Q: The target is 3-dehydroquinate dehydratase from Clostridia: MKNVIIKQTILGQGMPKICAPLVETDYESLIHRAASFTGQPVDIAEWRADWFDSILEPDTLDQVLPGLESALKDIPLLFTFRTQREGGHLSASLPAYRSLAERAICSGHVHLVDLELFSGDDMIRETVDLAHRHQVSVILSNHDFAATPKEEEILRRLHHMEDLGADIAKIAVMPQSAGDVLTLLSATHKASQSLSCPLITMSMKGTGLISRLSGEVFGSCLTFGSVKEASAPGQIEVGKLKEFLTAIHENL

The starting design is an 86-residue minibinder: MTEEERIRALSLKELKAALKEAVARFQKAVEAGDKEESKKAGKEARAYLAEIARLTDGFDDEDDEVWALYQQLVKAQEEFEELKKQ

Predicted structure:
Amino acid sequence: MKNVIIKQTILGQGMPKICAPLVETDYESLIHRAASFTGQPVDIAEWRADWFDSILEPDTLDQVLPGLESALKDIPLLFTFRTQREGGHLSASLPAYRSLAERAICSGHVHLVDLELFSGDDMIRETVDLAHRHQVSVILSNHDFAATPKEEEILRRLHHMEDLGADIAKIAVMPQSAGDVLTLLSATHKASQSLSCPLITMSMKGTGLISRLSGEVFGSCLTFGSVKEASAPGQIEVGKLKEFLTAIHENL
Amino acid sequence: MTEEERIRALSLKELKAALKEAVARFQKAVEAGDKEESKKAGKEARAYLAEIARLTDGFDDEDDEVWALYQQLVKAQEEFEELKKQ
Repeated sequence: MKNVIIKQTILGQGMPKICAPLVETDYESLIHRAASFTGQPVDIAEWRADWFDSILEPDTLDQVLPGLESALKDIPLLFTFRTQREGGHLSASLPAYRSLAERAICSGHVHLVDLELFSGDDMIRETVDLAHRHQVSVILSNHDFAATPKEEEILRRLHHMEDLGADIAKIAVMPQSAGDVLTLLSATHKASQSLSCPLITMSMKGTGLISRLSGEVFGSCLTFGSVKEASAPGQIEVGKLKEFLTAIHENL
Repeated sequence: MTEEERIRALSLKELKAALKEAVARFQKAVEAGDKEESKKAGKEARAYLAEIARLTDGFDDEDDEVWALYQQLVKAQEEFEELKKQ
């Protein structure tokens, strides 16, 4: 398996790394929140740009990204526009979605970019090529808020992401039973043995919470936590998350 | 006190109740063809949802009540976009 190295963060070996999301809607709140990550056990910050007011305006990325990167200091920045189809806040045409990804890649301030698997193979291949020319790593992602697909379908999607040039393959699925969590974990383990790129996988909500802790065992390299106290199902504060990941690591 | 400050002062429970009311108002306004009320109610609903997302660091979509209201908001917004073309 090929590791992905961004600044001082190594994805694909050892203890899973911790990503914390940024969902603020305005510049001042976003920068203030991003600065609070310093000194916290956060390995990657994900900007959920679909929550940001004015994100579709021509100058917004250029106005935001330098300050955001500066506020994060040494923490790598993942740019994510989550489409409405996959649970995101804002709808965008495919050209607008592509333009945002390309502008983020070319900005010089972004270290990873998220591209959704179902946004079109040709667009993905071209954007991956662009990202690699700019030393930006690509997470290809898929999110199912309705159900957990069969194991074979999860594997097909993850292999498709690798075939398209993903540096990291990501899937998040909604469990309706403990059996669905087992399906996600089984697919993760099998994919970790067959793919050459690192994986990010999770089963959502409280039922799926174990999948956010167990990645070192099953082959998921990154998990998501919150810099503030948890207030929703599946949410764990990053300090607590680090404690769980460390306990598992120390006993392997 | 600005609208942003008012919303920031609400608890998560209050925000969910406010979102529910705003989504219902948005749906009703769109059904009635009332473009101005639709714009106002839709903007208000999105503001409550954004604050819920901020408080839960984006994990709001894993809360069943919030997810259901979000889906209703998306559907109403699509209907509003069609209304605006008229």

How does it sit?

A: All structures and outcomes here are computed, not measured. The binder's third helix rests against target Trp51. The following loop reaches target Phe145, Met204 and Phe224, and the fourth helix lies by target Gln84 and Gly88.

Q: Binder Glu4, in the first helix, sits near the like-charged target Asp26. Ala17, in the second, has no steady contact, and loop residue Asp61 meets target Phe145. Could Glu4 to Lys, Ala17 to Glu and Asp61 to Tyr tighten the hold?

A: Yes, the predicted hold is far tighter, making this the current lead. Lys4 forms a salt bridge with target Asp26, while Tyr61 lies against target Phe145 and Met204 and hydrogen-bonds to Arg212. Glu17 finds no steady partner. Charge pairing and aromatic packing may both help, but this step cannot separate them.

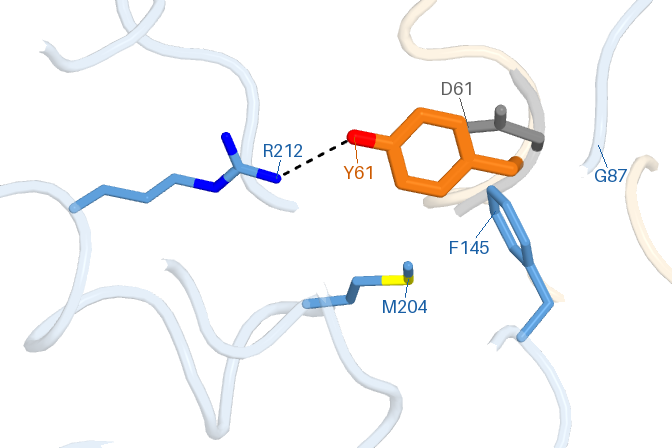
Binder Asp61 to Tyr, old side chain gray and new orange, with target Phe145, Met204 and Arg212 in blue. Throughout, dashed lines are the polar contacts of just the one model drawn; the text follows the consensus of the predictions, so the two can differ.

Q: Leu12, in the binder's second helix, grazes target Ser231. Is Leu12 to Tyr an improvement?

A: Yes, a predicted improvement, and it carries forward. Tyr12 rests on target Pro233, and aromatic rings often pack well against proline, which may explain the gain.

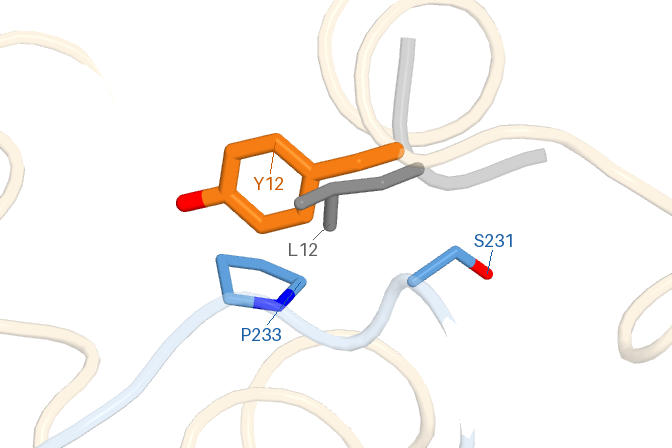
Binder Leu12 to Tyr, with target Ser231 and Pro233.

Q: Binder Lys4 and Asp64 pair with target Asp26 and Lys205 respectively, and loop residue Phe59 nestles against target Pro21, Phe224 and Gln235. Lys4 to Met, Phe59 to Tyr and Asp64 to Phe: keep, cut or indifferent?

A: Cut; predicted binding is far worse. No reliable bound arrangement emerges, so there are no contacts to read. Lost salt bridges or a poorly accommodated hydroxyl could be responsible.

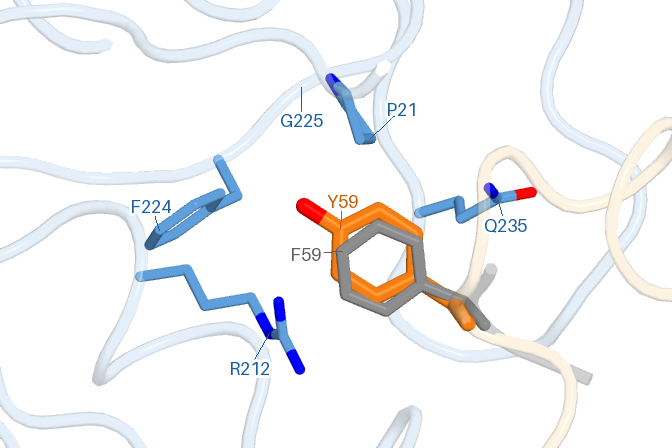
Binder Phe59 to Tyr, with target Pro21, Phe224 and Gln235.

Q: Binder Asp60, in the loop, skims target Trp51. Tyr70, in the fourth helix, touches target Gly87 and hydrogen-bonds to the backbone of Gln84 and Gly88. Could Asp60 to Ile and Tyr70 to Met strengthen the hold?

A: Yes, the modelled hold is tighter, and both join the current lead. Ile60 packs against target Trp51, and Met70 against target Gly88 and His89. A nonpolar side chain probably suits the tryptophan better than a carboxylate, though neither replacement is isolated.

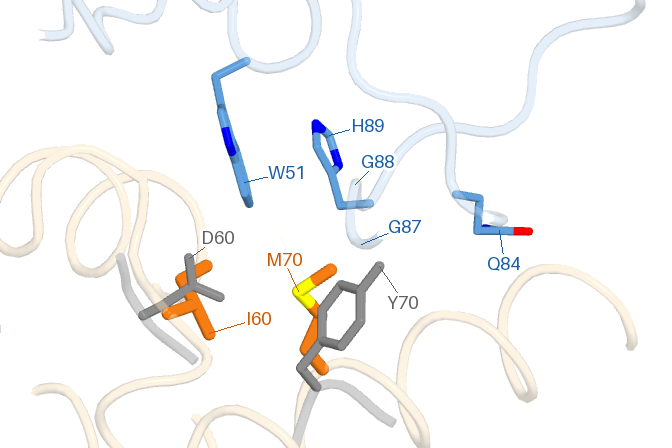
Binder Tyr70 to Met and Asp60 to Ile, with target Trp51, Gly88 and His89.

Q: Binder Glu62, in the loop, touches target Lys205 and Pro233 and hydrogen-bonds to that lysine's backbone. Does Glu62 to Asp improve on the current lead?

A: No, it is predicted to be roughly equal, so Glu62 stays. Aspartate keeps the backbone bond and adds one to target Gln235, perhaps offsetting lost packing.

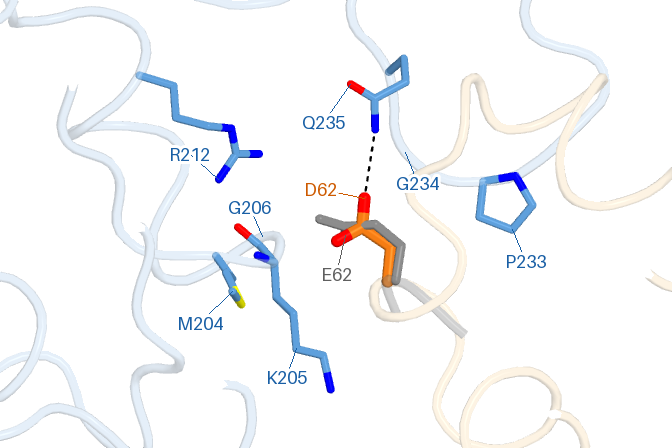
Binder Glu62 to Asp, with target Lys205, Pro233 and Gln235.

Q: On the binder's helices, Ala50 meets target Trp51 and Val74 meets target Gln84. What is the call on Ala50 to Ser with Val74 to Ser?

A: Indifferent; computed binding is flat, and neither is kept. Ser50 still touches the tryptophan and Ser74 hydrogen-bonds to the glutamine, so small polar residues seem tolerated. Binder Met70 shifts from target Gly88 and His89 to Trp51.

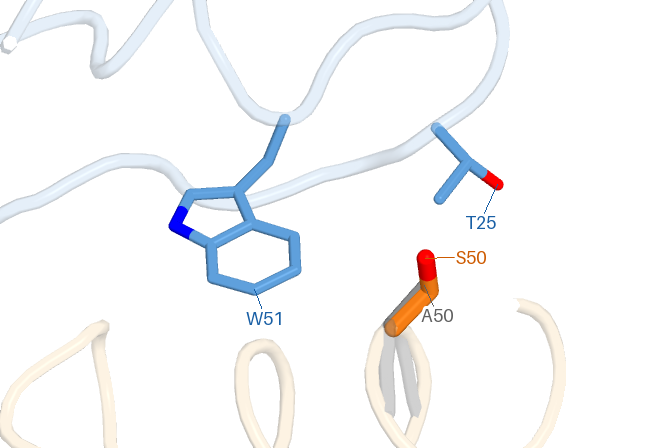
Binder Ala50 to Ser, with target Thr25 and Trp51.

Q: Binder Ile60 leans on target Trp51. Could Ile60 to Tyr give a tighter hold?

A: No, the predicted hold stays similar, and Ile60 remains. Tyrosine keeps that packing and hydrogen-bonds to target Arg48, Trp51 and the Gly87 backbone. The cost of stripping water from these groups may cancel the benefit.

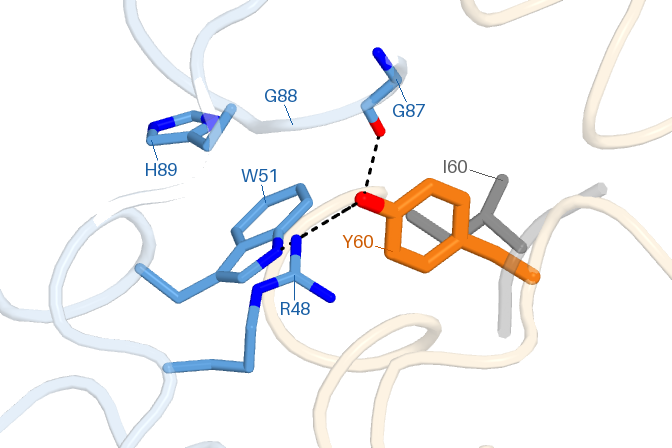
Binder Ile60 to Tyr, with target Arg48, Trp51 and Gly87.

Q: Binder Leu55, in the third helix, brushes target Lys228 and Ala232. Loop residue Asp57 touches target Pro21, pairs with Arg33 and hydrogen-bonds to Ser226. Are Leu55 to Phe and Asp57 to Ala an improvement?

A: No, they are modelled as roughly equal and left out. Phe55's backbone bonds to target Gln235, and Ala57 retains only target Pro21. The aspartate's polar contacts appear dispensable, unless Phe55 compensates.

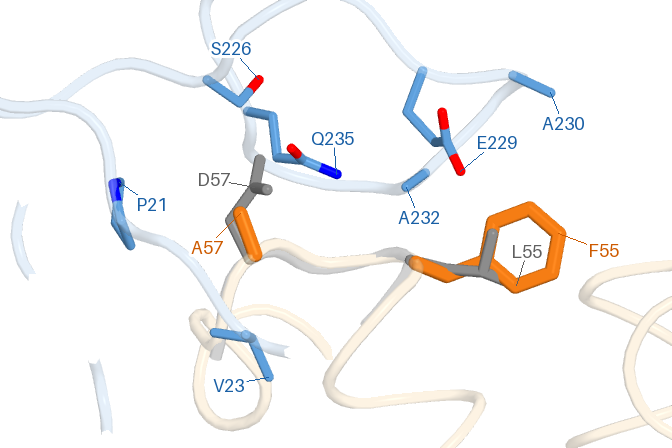
Binder Asp57 to Ala and Leu55 to Phe, with target Pro21, Ser226 and Gln235.

Q: Binder Ala53 meets target Trp51, Tyr61 covers target Phe145, Met174 and Met204, and Asp63 hardly reaches target Pro233. Your call on Ala53 to Leu, Tyr61 to Leu and Asp63 to Glu?

A: Cut; predicted binding worsens greatly. Leu53 still meets the tryptophan, Glu63 has no steady contact, and Leu61 loses both methionines. Binder Tyr12 also leaves target Pro233. Losing the ring at 61 is a plausible cause, but so is extra bulk at 53.

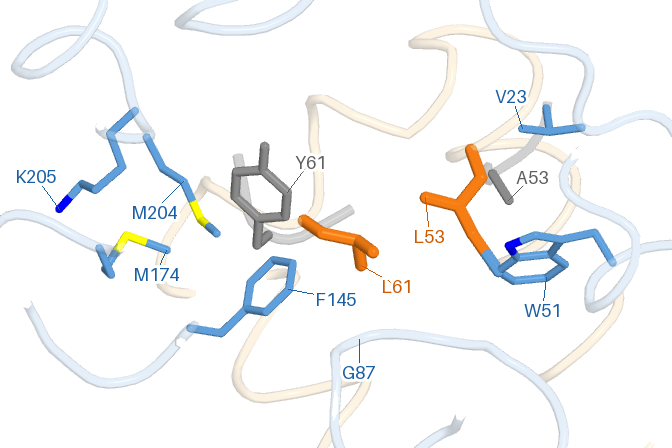
Binder Tyr61 to Leu and Ala53 to Leu, with target Trp51, Phe145, Met174 and Met204.

Q: Binder Leu55 only skims target Lys228 and Ala232. Could Leu55 to Tyr tighten the hold?

A: No, the expected hold is similar, so Leu55 stays. Tyr55 lies against target Ser231 and Ala232, and its backbone bonds to target Lys228. Extra contact with this target loop seems to add little.

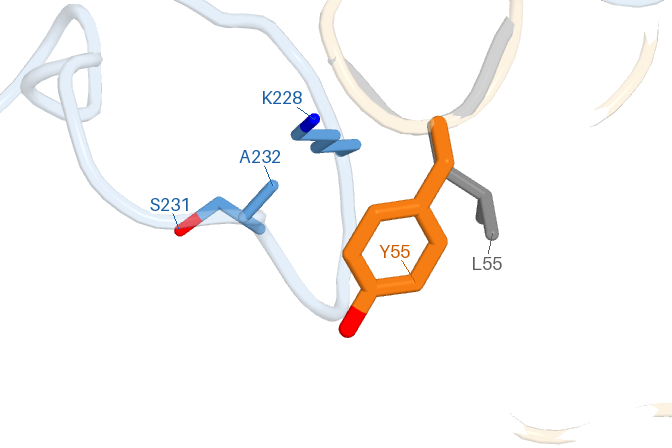
Binder Leu55 to Tyr, with target Lys228, Ser231 and Ala232.

Q: Asp64, in the binder's fourth helix, forms a salt bridge with target Lys205. Is Asp64 to Tyr an improvement?

A: No, the prediction is roughly equal, and Asp64 remains. Tyrosine scarcely reaches the lysine, suggesting that this bridge is not essential.

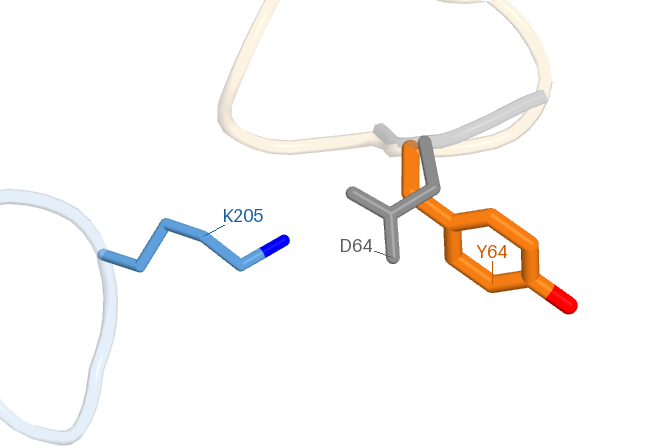
Binder Asp64 to Tyr, with target Lys205.

Q: Back to binder Glu62, bonded to the target's Lys205 backbone and touching Pro233. Glu62 to Trp: keep, cut or indifferent?

A: Indifferent; modelled binding is flat, so it is not adopted. Trp62 spreads over target Lys205, Gly206 and Gly234, apparently trading the hydrogen bond for packing of similar worth.

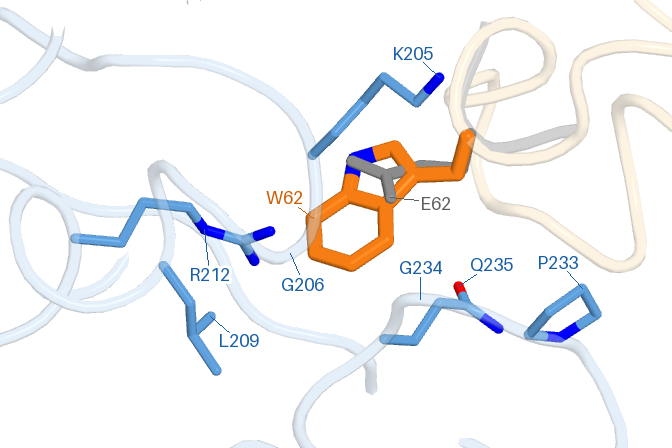
Binder Glu62 to Trp, with target Lys205, Gly206 and Gly234.

Q: Binder Met70 rests on target Gly88 and His89. Could Met70 to Leu give a firmer hold?

A: No, the predicted hold is looser, and Met70 stays. Leu70 makes no steady contact, and binder Ala50 loses target Trp51. The shorter, branched side chain probably cannot reach the target loop.

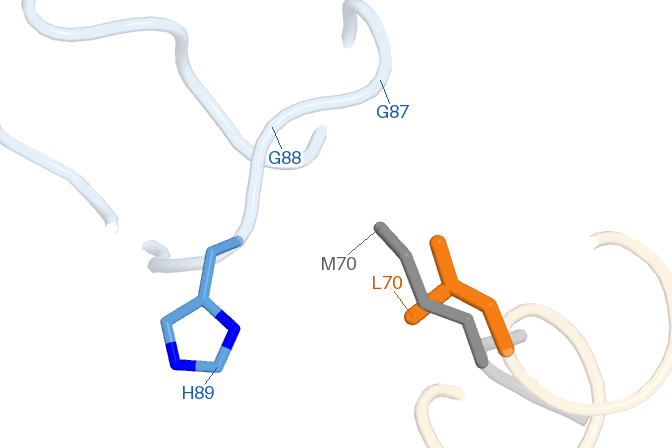
Binder Met70 to Leu, with target Gly87, Gly88 and His89.

Q: Besides those Met70 contacts, binder Asp57 engages target Pro21, Arg33 and Ser226, and binder Trp67 meets target Gly87 and Phe145. Do Asp57 to Ser, Trp67 to Phe and Met70 to Tyr beat the current lead?

A: No, they are computed as roughly equal, and none carries forward. Ser57 keeps target Pro21 and Ser226, Phe67 keeps target Phe145, and Tyr70 hydrogen-bonds to the target backbone at Gln84, Gly87 and Gly88. Those bonds may balance the losses, which include binder Ile60's contact with target Trp51.

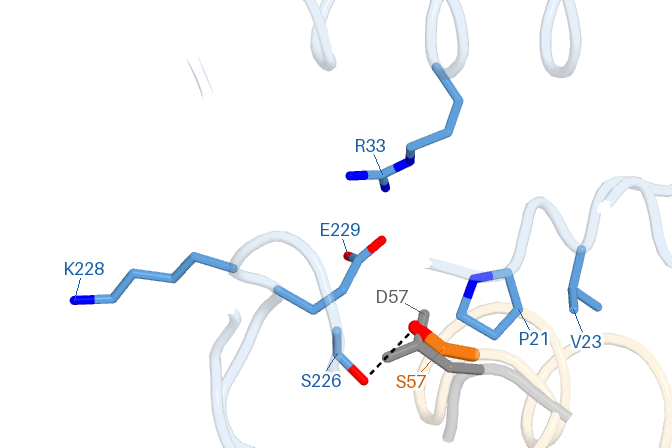
Binder Asp57 to Ser, with target Pro21, Arg33 and Ser226.

Q: Binder Arg54, in the third helix, touches target Glu24 and bonds through its backbone to the like-charged target Lys228. Asp64 pairs with target Lys205. Your call on Arg54 to Trp with Asp64 to Val?

A: Cut; predicted binding worsens. Trp54 packs broadly, including against target Val23, Arg33 and Phe37, while Val64 only grazes target Lys205. Binder Asp57 loses target Arg33 and binder Phe59 loses target Pro21, so the large ring may unsettle the binder's loop, though its effect is not isolated.

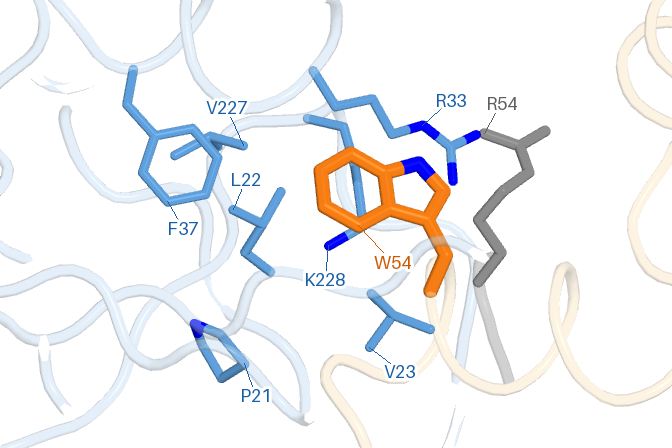
Binder Arg54 to Trp, with target Val23, Arg33, Phe37 and Lys228.

Q: Binder Leu55 brushes target Lys228 and Ala232, and binder Val74 meets target Gln84. Could Leu55 to Arg and Val74 to Asn tighten the hold?

A: No, the modelled hold stays similar, and neither is kept. Arg55 remains marginal. Asn74 adds a hydrogen bond to target Gln84, possibly balancing binder Met70's loss of target Gly88 and His89.

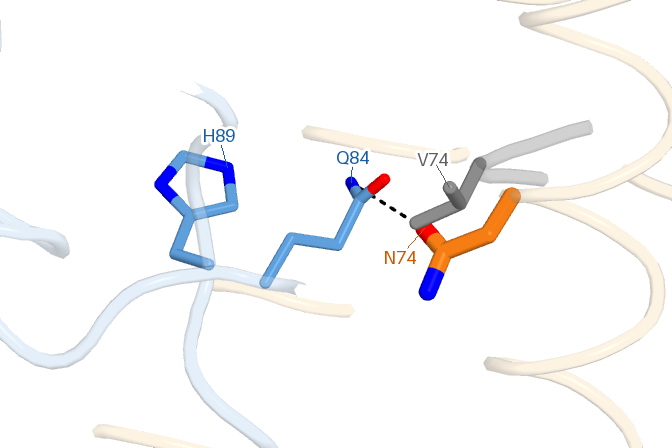
Binder Val74 to Asn, with target Gln84 and His89.

Q: Which design comes out best overall?

A: The one carrying Glu4 to Lys, Leu12 to Tyr, Ala17 to Glu, Asp60 to Ile, Asp61 to Tyr and Tyr70 to Met. It is predicted to bind far better than the start, with a confidently modelled interface: MTEKERIRALSYKELKEALKEAVARFQKAVEAGDKEESKKAGKEARAYLAEIARLTDGFIYEDDEVWALMQQLVKAQEEFEELKKQ

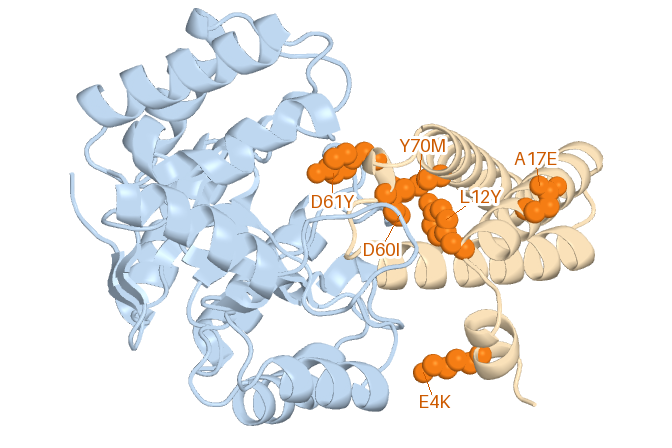
The final complex, target pale blue and binder pale orange, with side chains that differ from the start as orange spheres.

Q: What does this target want from a binder?

A: The predictions favor a binder loop of aromatic and nonpolar residues: Phe59 against target Pro21 and Phe224, Ile60 or tyrosine against target Trp51, and Tyr61 across target Phe145 and Met204. Around it, they favor an aromatic at 12 for target Pro233, a positive charge at 4 for target Asp26, and a long side chain at 70, methionine or perhaps tyrosine. Only Tyr12 and Met70 outperform an alternative in single replacements; the rest is inferred from combined steps.

Binder positions 55, 57, 62, 64 and 74 accept different chemistry in at least some steps, without predicted gain. The predictions disfavor leucine at 70 and, less separably, combinations that enlarge 53 or 54, add a hydroxyl at 59 or remove the ring at 61. Extra contacts alone do not ensure better predicted binding.